The surface that this binder covers lies on the ligand-binding domain of an AsnC/Lrp transcription regulator from Nitrososphaerota. It runs from a short helix near the N-terminus, across loops and a C-terminal strand, to a helix rich in aromatic residues, so that an oily centre is bordered by charged and polar groups. An 86-residue minibinder lays its second and third helices over it. All structures and changes in binding described here are computed by a model that assesses predicted interfaces, and none is measured.

Target sequence: MKAFILGSVGKRSELIECLHATRRTQFVEEAYLIFGTADVIAKVKVNNLEQLNSVLDTLYQNGIVDTNTLIVNEGGLNFERQLDKPKKKCAYTFIKIRRPAAPRLWDRFLQGIEYVTEAYEIFGIYDVIVGVSEDARGDFFNSYFRKLWLLTEINMNSTTTMFTVDI

Starting binder sequence: SRRARRRFLKDFPRVGKHLAAMKAGKKVEAAAFTYNVEEMTEEEIIELIFEFIDGAEEIEDKEQILIIRDQLQKLNDRLQELERAQ

The two are predicted to dock like this:
């Protein structure tokens, strides 16, 4: 079971310490600072909800004061690009899809964007999460960001891109 | 606008200079960053975001990293405003 946790840090002076505590928490596979409506994003892989609750308890013990947990829908889009080496992310894009569900043109479109390394249908305050490779930074606006405008035309309600800091 | 573009082309290298000073261990005040987000395009905002991210990943001084994070928040807020206006 995969999930993403968006966390907010209670004390500004503890931001980096909270990131590092998050990154070293059991079941957390990667974590970054983000800036926007949350401070930290963590990708987690757990075998059950009890382990997910343990991750959340640990985050709150280490200075996180609010979370949004976005569980991957295993029956939905579950795209991971085959890469020779794992790629660090430079951004995550969060998408709300218009309901009732439109044709799923968005999943084929996302898989066609070179720098999209993963995309998942999720539950929670967003419907889709997109992981963007750091390689997109060469020309992020033209190679990735502008293409999101086509998604909003096709069947997306909104997109929000959160850039990462890997400290 | 052409005037706004010329201003950005002057401001961008100045940010780089301040980030280099921070990487060298000098204390840089938030007021040193004088770029104007109201005049910037989405593409220019994203370019500057990545400059600040590179700085934050290379600077060891925690207080200086927090100053950079404040700039990133300011840039991101403007980017979101431009996205909503489309």
């Amino acid at each position: 079971m995969k999930a993403f946790i968006l966390g907010s840090v209670g004390k500004r002076s503890e931001l980096i310490e909270c990131l590092h505590a998050t990154r070293r928490t059991q079941f957390v596979e990667e974590a970054y600072l983000i800036f926007g409506t949350a401070d930290v994003i963590a990708k987690v892989k757990v075998n059950n909800l009890e382990q997910l609750n343990s991750v959340l308890d640990t985050l709150y013990q280490n200075g996180i004061v609010d979370t949004n947990t976005l569980i991957v829908n295993e029956g939905g889009l579950n795209f991971e690009r085959q890469l020779d080496k794992p790629k660090k992310k430079c951004a995550y894009t969060f998408i709300k899809i218009r309901r009732p569900a439109a044709p799923r043109l968005w999943d084929r479109f996302l898989q066609g964007i070179e720098y999209v390394t993963e995309a998942y249908e999720i539950f929670g305050i967003y419907d889709v999460i997109v992981g963007v490779s750091e390689d997109a930074r060469g020309d992020f606006f033209n190679s990735y960001f502008r293409k999101l405008w086509l998604l909003t035309e096709i069947n997306m309600n909104s997109t929000t891109t959160m850039f990462t800091v890997d400290i | 606008s052409r005037r706004a573009r010329r201003r950005f082309l002057k401001d961008f290298p100045r940010v780089g200079k301040h980030l280099a000073a921070m990487k060298a261990g000098k204390k840089v005040e938030a007021a040193a960053f004088t770029y104007n987000v109201e005049e910037m395009t989405e593409e220019e905002i994203i370019e500057l975001i990545f400059e600040f991210i590179d700085g934050a990943e290379e600077i060891e001084d925690k207080e200086q990293i927090l100053i950079i994070r404040d700039q990133l928040q300011k840039l991101n807020d403007r980017l979101q405003e431009l996205e909503r206006a489309q």

Each candidate is built on, and compared with, the best design so far, called the baseline. Replacements are always in the binder, and come in pairs, so their separate effects can only be inferred.

The first candidate combines Glu43 to Asp with Gln80 to Gly. Glu43 rests on target Phe141 near the like charge of target Asp139, while Gln80 grazes target Thr160 and Thr161. The binder bearing this pair is predicted to underperform the baseline by a wide margin. Asp43 still meets Phe141, and Gly80 has no stable contact. The contacts explain little, though glycine may destabilize the third helix.

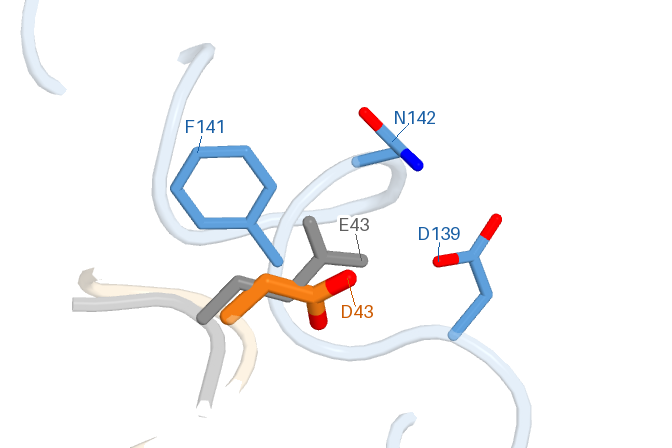
Glu43 to Asp beside target Asp139, Phe141 and Asn142, with the old side chain in gray, the new one in orange and target residues in blue. In every panel, a dashed line is a polar contact in that particular model; the text goes by what most predictions agree on, which may be fewer bonds.

Leu72 to Tyr is next paired with Gln80 to Thr. Leu72 lies against target Phe35, and Gln80 is only lightly engaged. Carrying both, the binder falls far below the baseline in modelled binding. No reliable pose emerges, so any reason is tentative: tyrosine may crowd Phe35, and β-branched threonine suits a helix poorly.

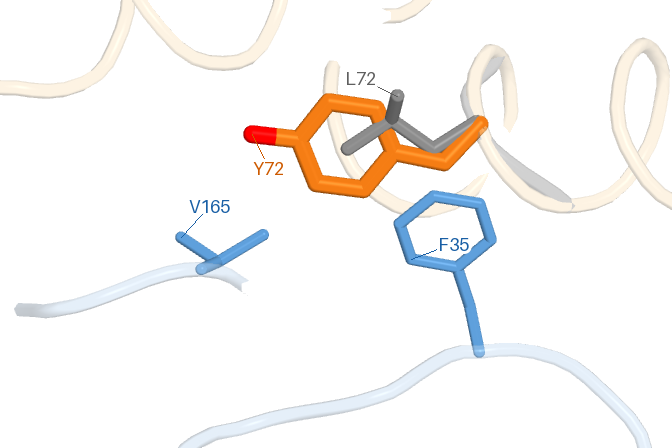
Leu72 to Tyr near target Phe35 and Val165, with the variant laid onto the earlier pose.

Phe50 to Met and Lys62 to Ala affect different helices. Phe50 sits among target Cys90, Arg137, Phe140 and Phe163, and Lys62 leans on target Ile16. Modelling suggests that the binder loses much of its affinity. Met50 keeps its neighbours except Cys90, and Ala62 scarcely reaches Ile16. A flexible chain probably fills this pocket less well than a flat ring, although the shortening at 62 may also matter.

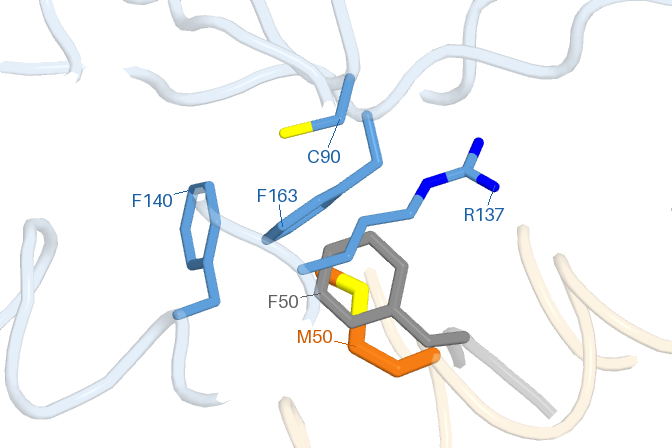
Phe50 to Met among target Cys90, Arg137, Phe140 and Phe163.

Another candidate takes Glu42 to Phe and Asp70 to Trp. Glu42 skims target Phe141, Phe145 and Trp149, whereas Asp70 forms a salt bridge with target Arg12. This binder is predicted to perform like the baseline, which is retained. Phe42 settles against those aromatic rings, while Trp70 finds no lasting partner. Added burial may offset the lost salt bridge.

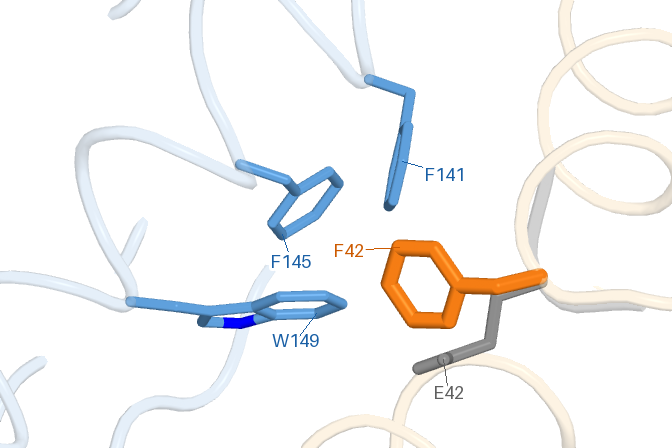
Glu42 to Phe beside target Phe141, Phe145 and Trp149.

Ile53 to Thr comes with Gln73 to Arg. Ile53 contacts target Phe35 and Val165, and Gln73 brushes target Phe35 and Gly36. With these replacements, the binder trails the baseline in computed binding. Thr53 keeps Val165 and hydrogen-bonds to target Arg137, Arg73 lies on Phe35, and binder Glu57 loses its salt bridge to target Lys88. A hydroxyl may be unwelcome in the largely nonpolar surroundings of position 53.

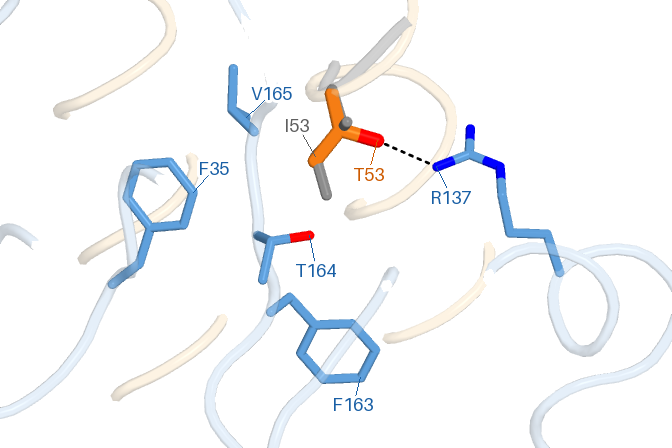
Ile53 to Thr near target Phe35, Arg137, Phe163, Thr164 and Val165.

Phe50 to Leu and Leu72 to Ala shrink the residues that occupy the pocket by target Phe140 and cover target Phe35, respectively. The model indicates a large loss of affinity. Ala72 still touches Phe35, but Leu50 retains only target Arg137 and Phe163, giving up Cys90 and Phe140. As with methionine, the pocket appears underfilled.

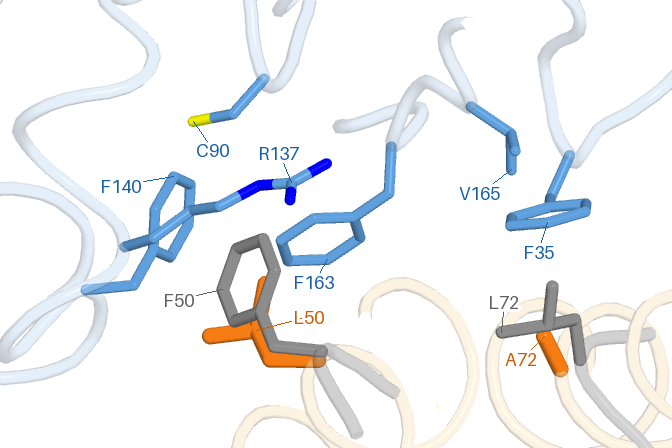
Phe50 to Leu and Leu72 to Ala, with target Phe35, Cys90, Arg137, Phe140, Phe163 and Val165.

Glu57 to Trp and Arg69 to Asn each remove a charge. Glu57 pairs with target Lys88 and hydrogen-bonds to the backbone of target Asp166, while Arg69 lies along target Leu15 and pairs with target Asp39. The resulting binder is expected to underperform the baseline severely. The model cannot place it with confidence, plausibly because both helices lose a polar anchor at once.

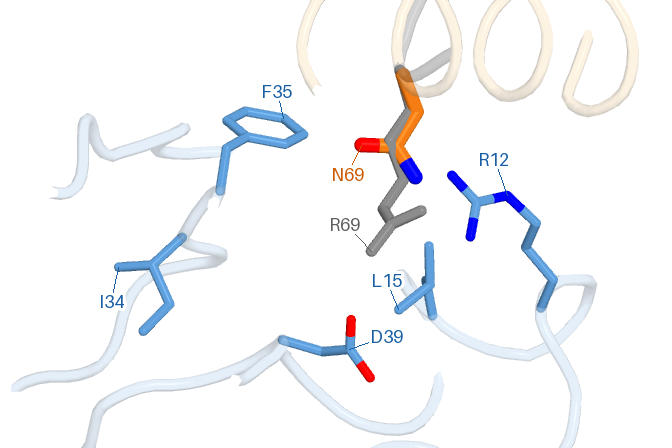
Arg69 to Asn near target Arg12, Leu15, Ile34, Phe35 and Asp39.

Ile49 to Leu is then combined with Glu57 to Leu. Ile49 rests on target Phe163, and Glu57 holds target Lys88 and Asp166. In predicted binding, this candidate lies well behind the baseline. Leu49 preserves the Phe163 contact, but Leu57 merely touches target Ile167. The likelier cost is at 57, where a hydrocarbon can supply neither a salt bridge nor a hydrogen bond.

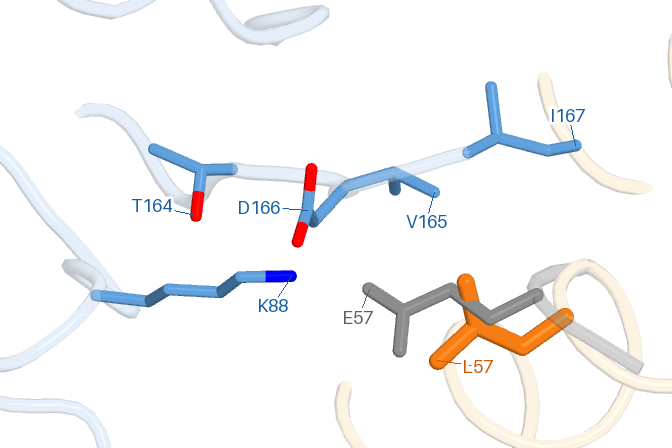
Glu57 to Leu near target Lys88, Thr164, Val165, Asp166 and Ile167.

Phe50 to Ile and Glu57 to Asp alter the ring beside target Phe140 and the acid that reaches target Lys88 and Asp166. Modelling suggests a steep fall in affinity. The binder adopts a different pose, with Ile50 on target Arg108 and Phe109, and Asp57 at target Ser143 and Lys147. Keeping hydrophobicity and charge is apparently insufficient when shape and reach change.

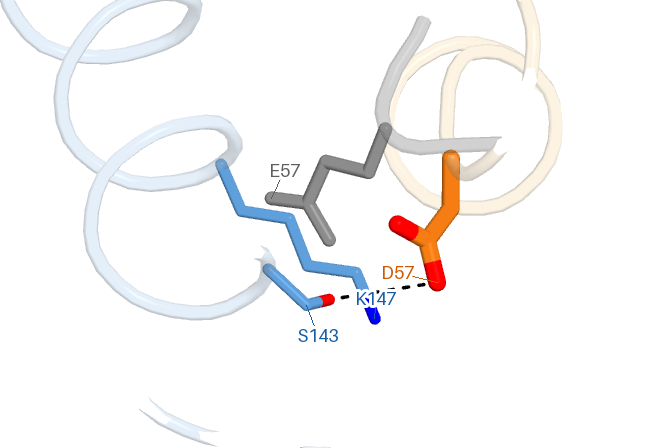
Glu57 to Asp beside target Ser143 and Lys147, with the old binder laid onto the new pose.

Ile53 to Phe and Ala56 to Thr add bulk a helical turn apart. Ile53 meets target Phe35 and Val165, and Ala56 just reaches target Val165 and Ile167. The binder bearing them is predicted to do far worse than the baseline. It has no dependable pose, perhaps because there is too little room for larger side chains against the target's C-terminal strand.

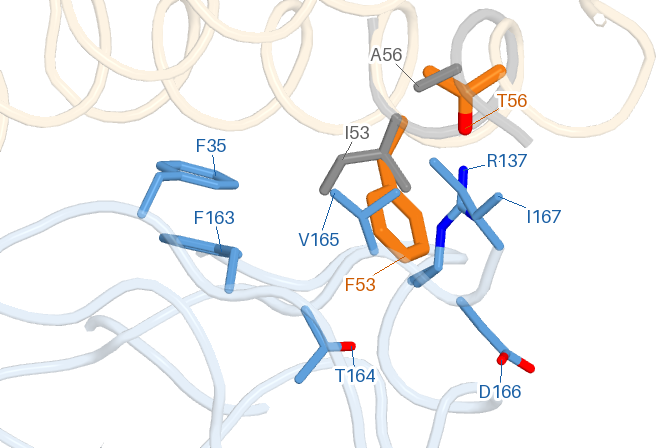
Ile53 to Phe and Ala56 to Thr, laid onto the earlier pose, with target Phe35, Arg137 and Phe163 through Ile167.

Glu43 to Ile and Glu57 to Ala remove the acid near target Asp139 and Phe141 and the one engaging target Lys88 and Asp166. This binder falls far short of the baseline in modelled binding. Ile43 stays on Phe141, whereas Ala57 makes no persistent contact. Any relief of repulsion at 43 seems outweighed by the loss of Glu57, which fits the earlier candidates lacking it.

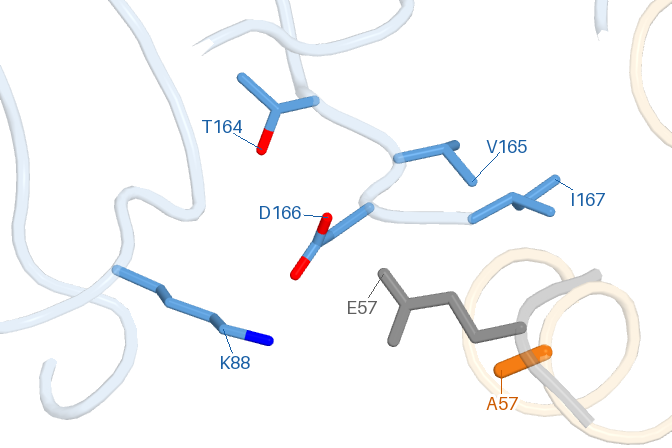
Glu57 to Ala near target Lys88, Thr164, Val165, Asp166 and Ile167.

Ile53 to Ala is paired with Gln86 to Arg. Ile53 lies on target Phe35 and Val165, and the terminal Gln86 on target Trp149. Modelling suggests that the binder gains affinity, and both replacements enter the baseline. Ala53 only grazes target Arg137 and Val165, while Arg86 remains on Trp149. Binder Gln73 now meets Phe35, and binder Asn76 bonds to the backbone of target Thr161. A small nonpolar residue at 53 may let the helices seat better than threonine or phenylalanine does, and arginine may add a cation–π interaction, but neither effect is isolated.

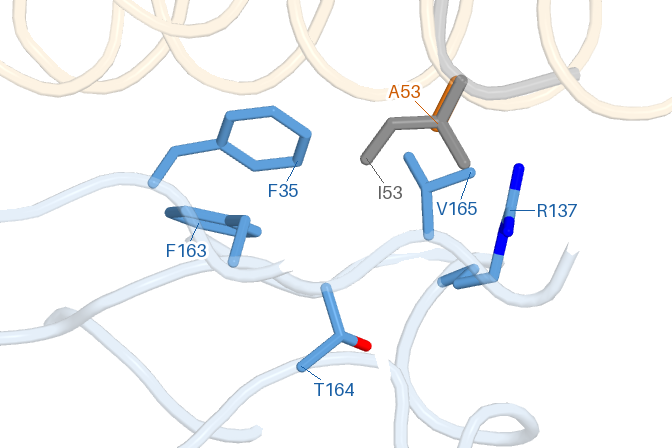
Ile53 to Ala near target Phe35, Arg137, Phe163, Thr164 and Val165.

On this baseline, Asn76 to Gly accompanies Leu79 to Met. Asn76 touches target Phe35 and bonds to the backbone of target Thr161 and Phe163, while Leu79 contacts target Phe145 and Phe163. The candidate is predicted to perform about as well as the baseline and is not adopted. Gly76 gives up those hydrogen bonds, and Met79 keeps only Phe145. A new salt bridge from binder Lys62 to target Glu17 might compensate, but the contacts do not readily explain this tolerance.

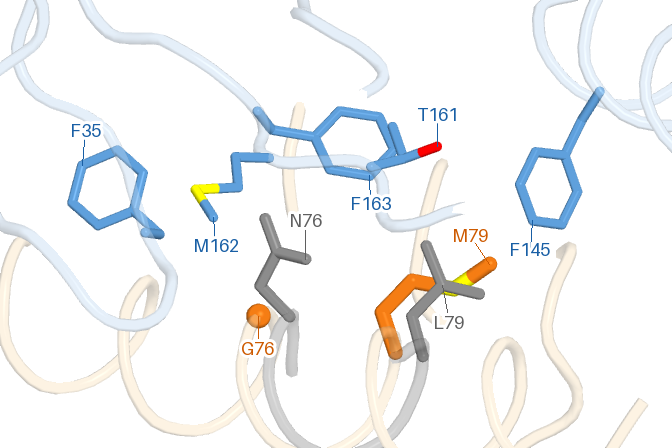
Asn76 to Gly and Leu79 to Met, with target Phe35, Phe145, Thr161, Met162 and Phe163.

Glu42 to Gly and Leu66 to Tyr follow. Glu42 now rests on target Phe145, and Leu66 lies against target Arg12 and Leu15, its backbone bonded to Arg12. So modified, the binder underperforms the baseline in computed binding. Gly42 hardly reaches target Phe141. Tyr66 keeps Arg12 but trades Leu15 for target Ser13 and Ile16, bonding to the Ser13 backbone. Losing Leu15, or loosening the second helix with glycine, could account for the decline.

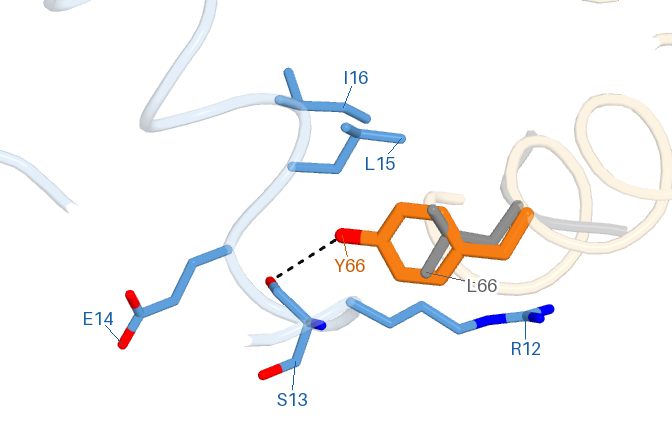
Leu66 to Tyr beside target Arg12, Ser13, Glu14, Leu15 and Ile16.

Gln73 to Lys is combined with Leu79 to Phe. Gln73 touches target Phe35 and bonds to the backbone of target Gly36, and Leu79 spans target Phe145 and Phe163. The model points to a gain in affinity, and this pair is carried into the baseline. Lys73 preserves the Gly36 bond, while Phe79 adds target Thr161 to leucine's partners. Binder Lys62 also pairs with target Glu17, as it did in the two preceding candidates. The ring plausibly fills this aromatic patch more completely, though Lys73 may contribute.

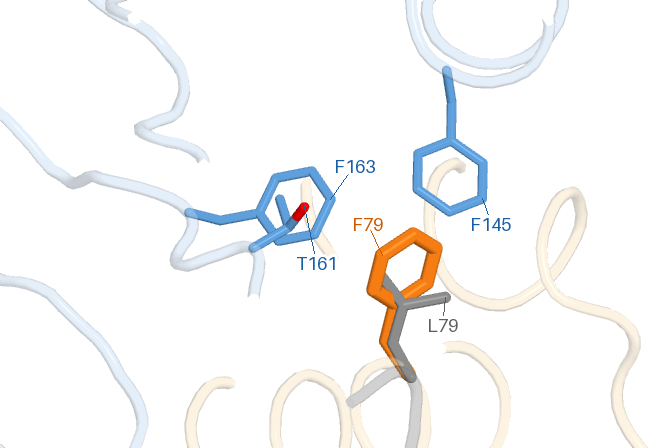
Leu79 to Phe among target Phe145, Thr161 and Phe163.

Leu66 to Ile is joined by Glu83 to Leu. Leu66 covers target Arg12 and Leu15, while Glu83 lies over target Phe145 and Thr159 to Thr161, hydrogen-bonding to Thr159 and Thr161. The binder bearing both is predicted to underperform the baseline greatly. Leu83 retains only Phe145, and Ile66 touches Arg12 and target Ser13 but, like tyrosine, misses Leu15. The lost bonds to the threonines are a likely cause, possibly compounded by the poorer fit at 66.

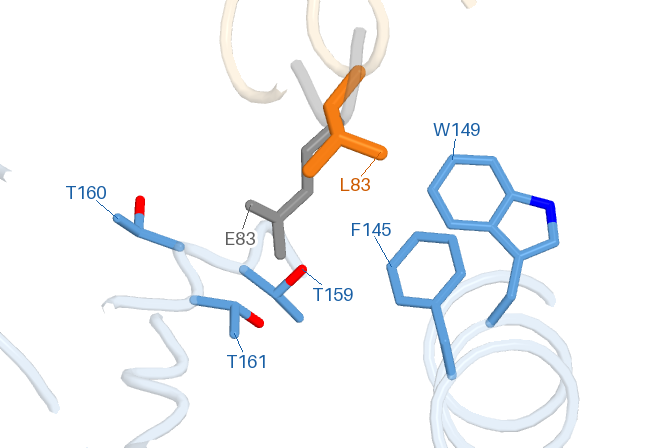
Glu83 to Leu near target Phe145, Trp149, Thr159, Thr160 and Thr161.

Phe79 to Leu and Glu83 to Arg replace the ring on target Phe145, Thr161 and Phe163 and the acid bonded to target Thr159 and Thr161. This candidate ranks far below the baseline in modelled binding, and no credible pose is found. Since earlier baselines accommodate Leu79, suspicion falls on Arg83, which cannot accept hydrogen bonds as a carboxylate does.

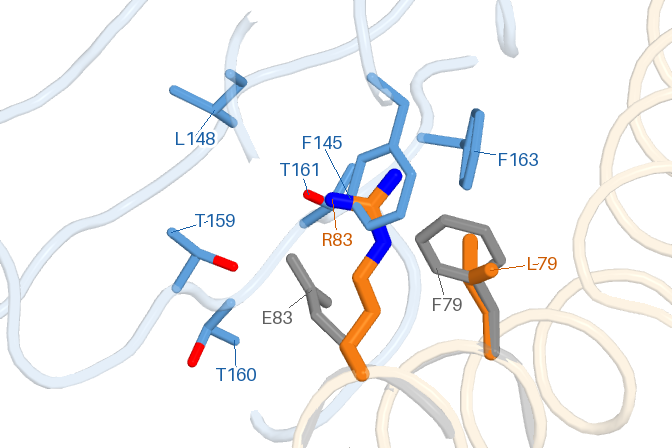
Glu83 to Arg and Phe79 to Leu, laid onto the earlier pose, with target Phe145, Leu148, Thr159, Thr160, Thr161 and Phe163.

The best design overall therefore carries Ile53 to Ala, Gln73 to Lys, Leu79 to Phe and Gln86 to Arg. It is predicted to bind far better than the starting binder, and its interface is modelled with confidence.

Final binder sequence: SRRARRRFLKDFPRVGKHLAAMKAGKKVEAAAFTYNVEEMTEEEIIELIFEFADGAEEIEDKEQILIIRDQLKKLNDRFQELERAR

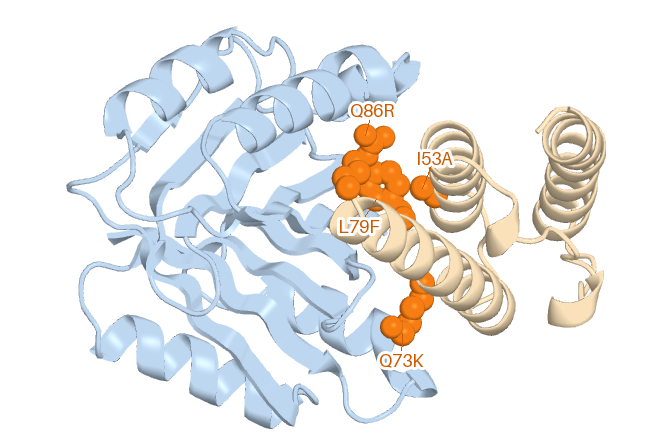
The final complex, with the target in pale blue, the binder in pale orange and the side chains that differ from the start as orange spheres.

For this target, the predictions favor an aromatic core held between polar anchors. Binder Phe50 fills the pocket formed by target Cys90, Arg137, Phe140 and Phe163, and binder Phe79 covers target Phe145 and Phe163, supported by isoleucines at 46 and 49. Leucines at 66 and 72 suit target Leu15 and Phe35, and position 53 appears best kept small and nonpolar. At the margins, the model favors glutamate at 57, reaching the backbone of target Asp166, and at 83, bonding to target Thr159 and Thr161. The best design also keeps Asp54 against target Arg137 and Arg69 against target Asp39, and places Lys73 by target Gly36 and Arg86 on target Trp149, while positions 70 and 76 seem more forgiving. With the caution that no replacement is tested alone, the predictions argue against aliphatic substitutes for Phe50, added bulk around 53 and 56, and any loss of the glutamate at 57 or 83.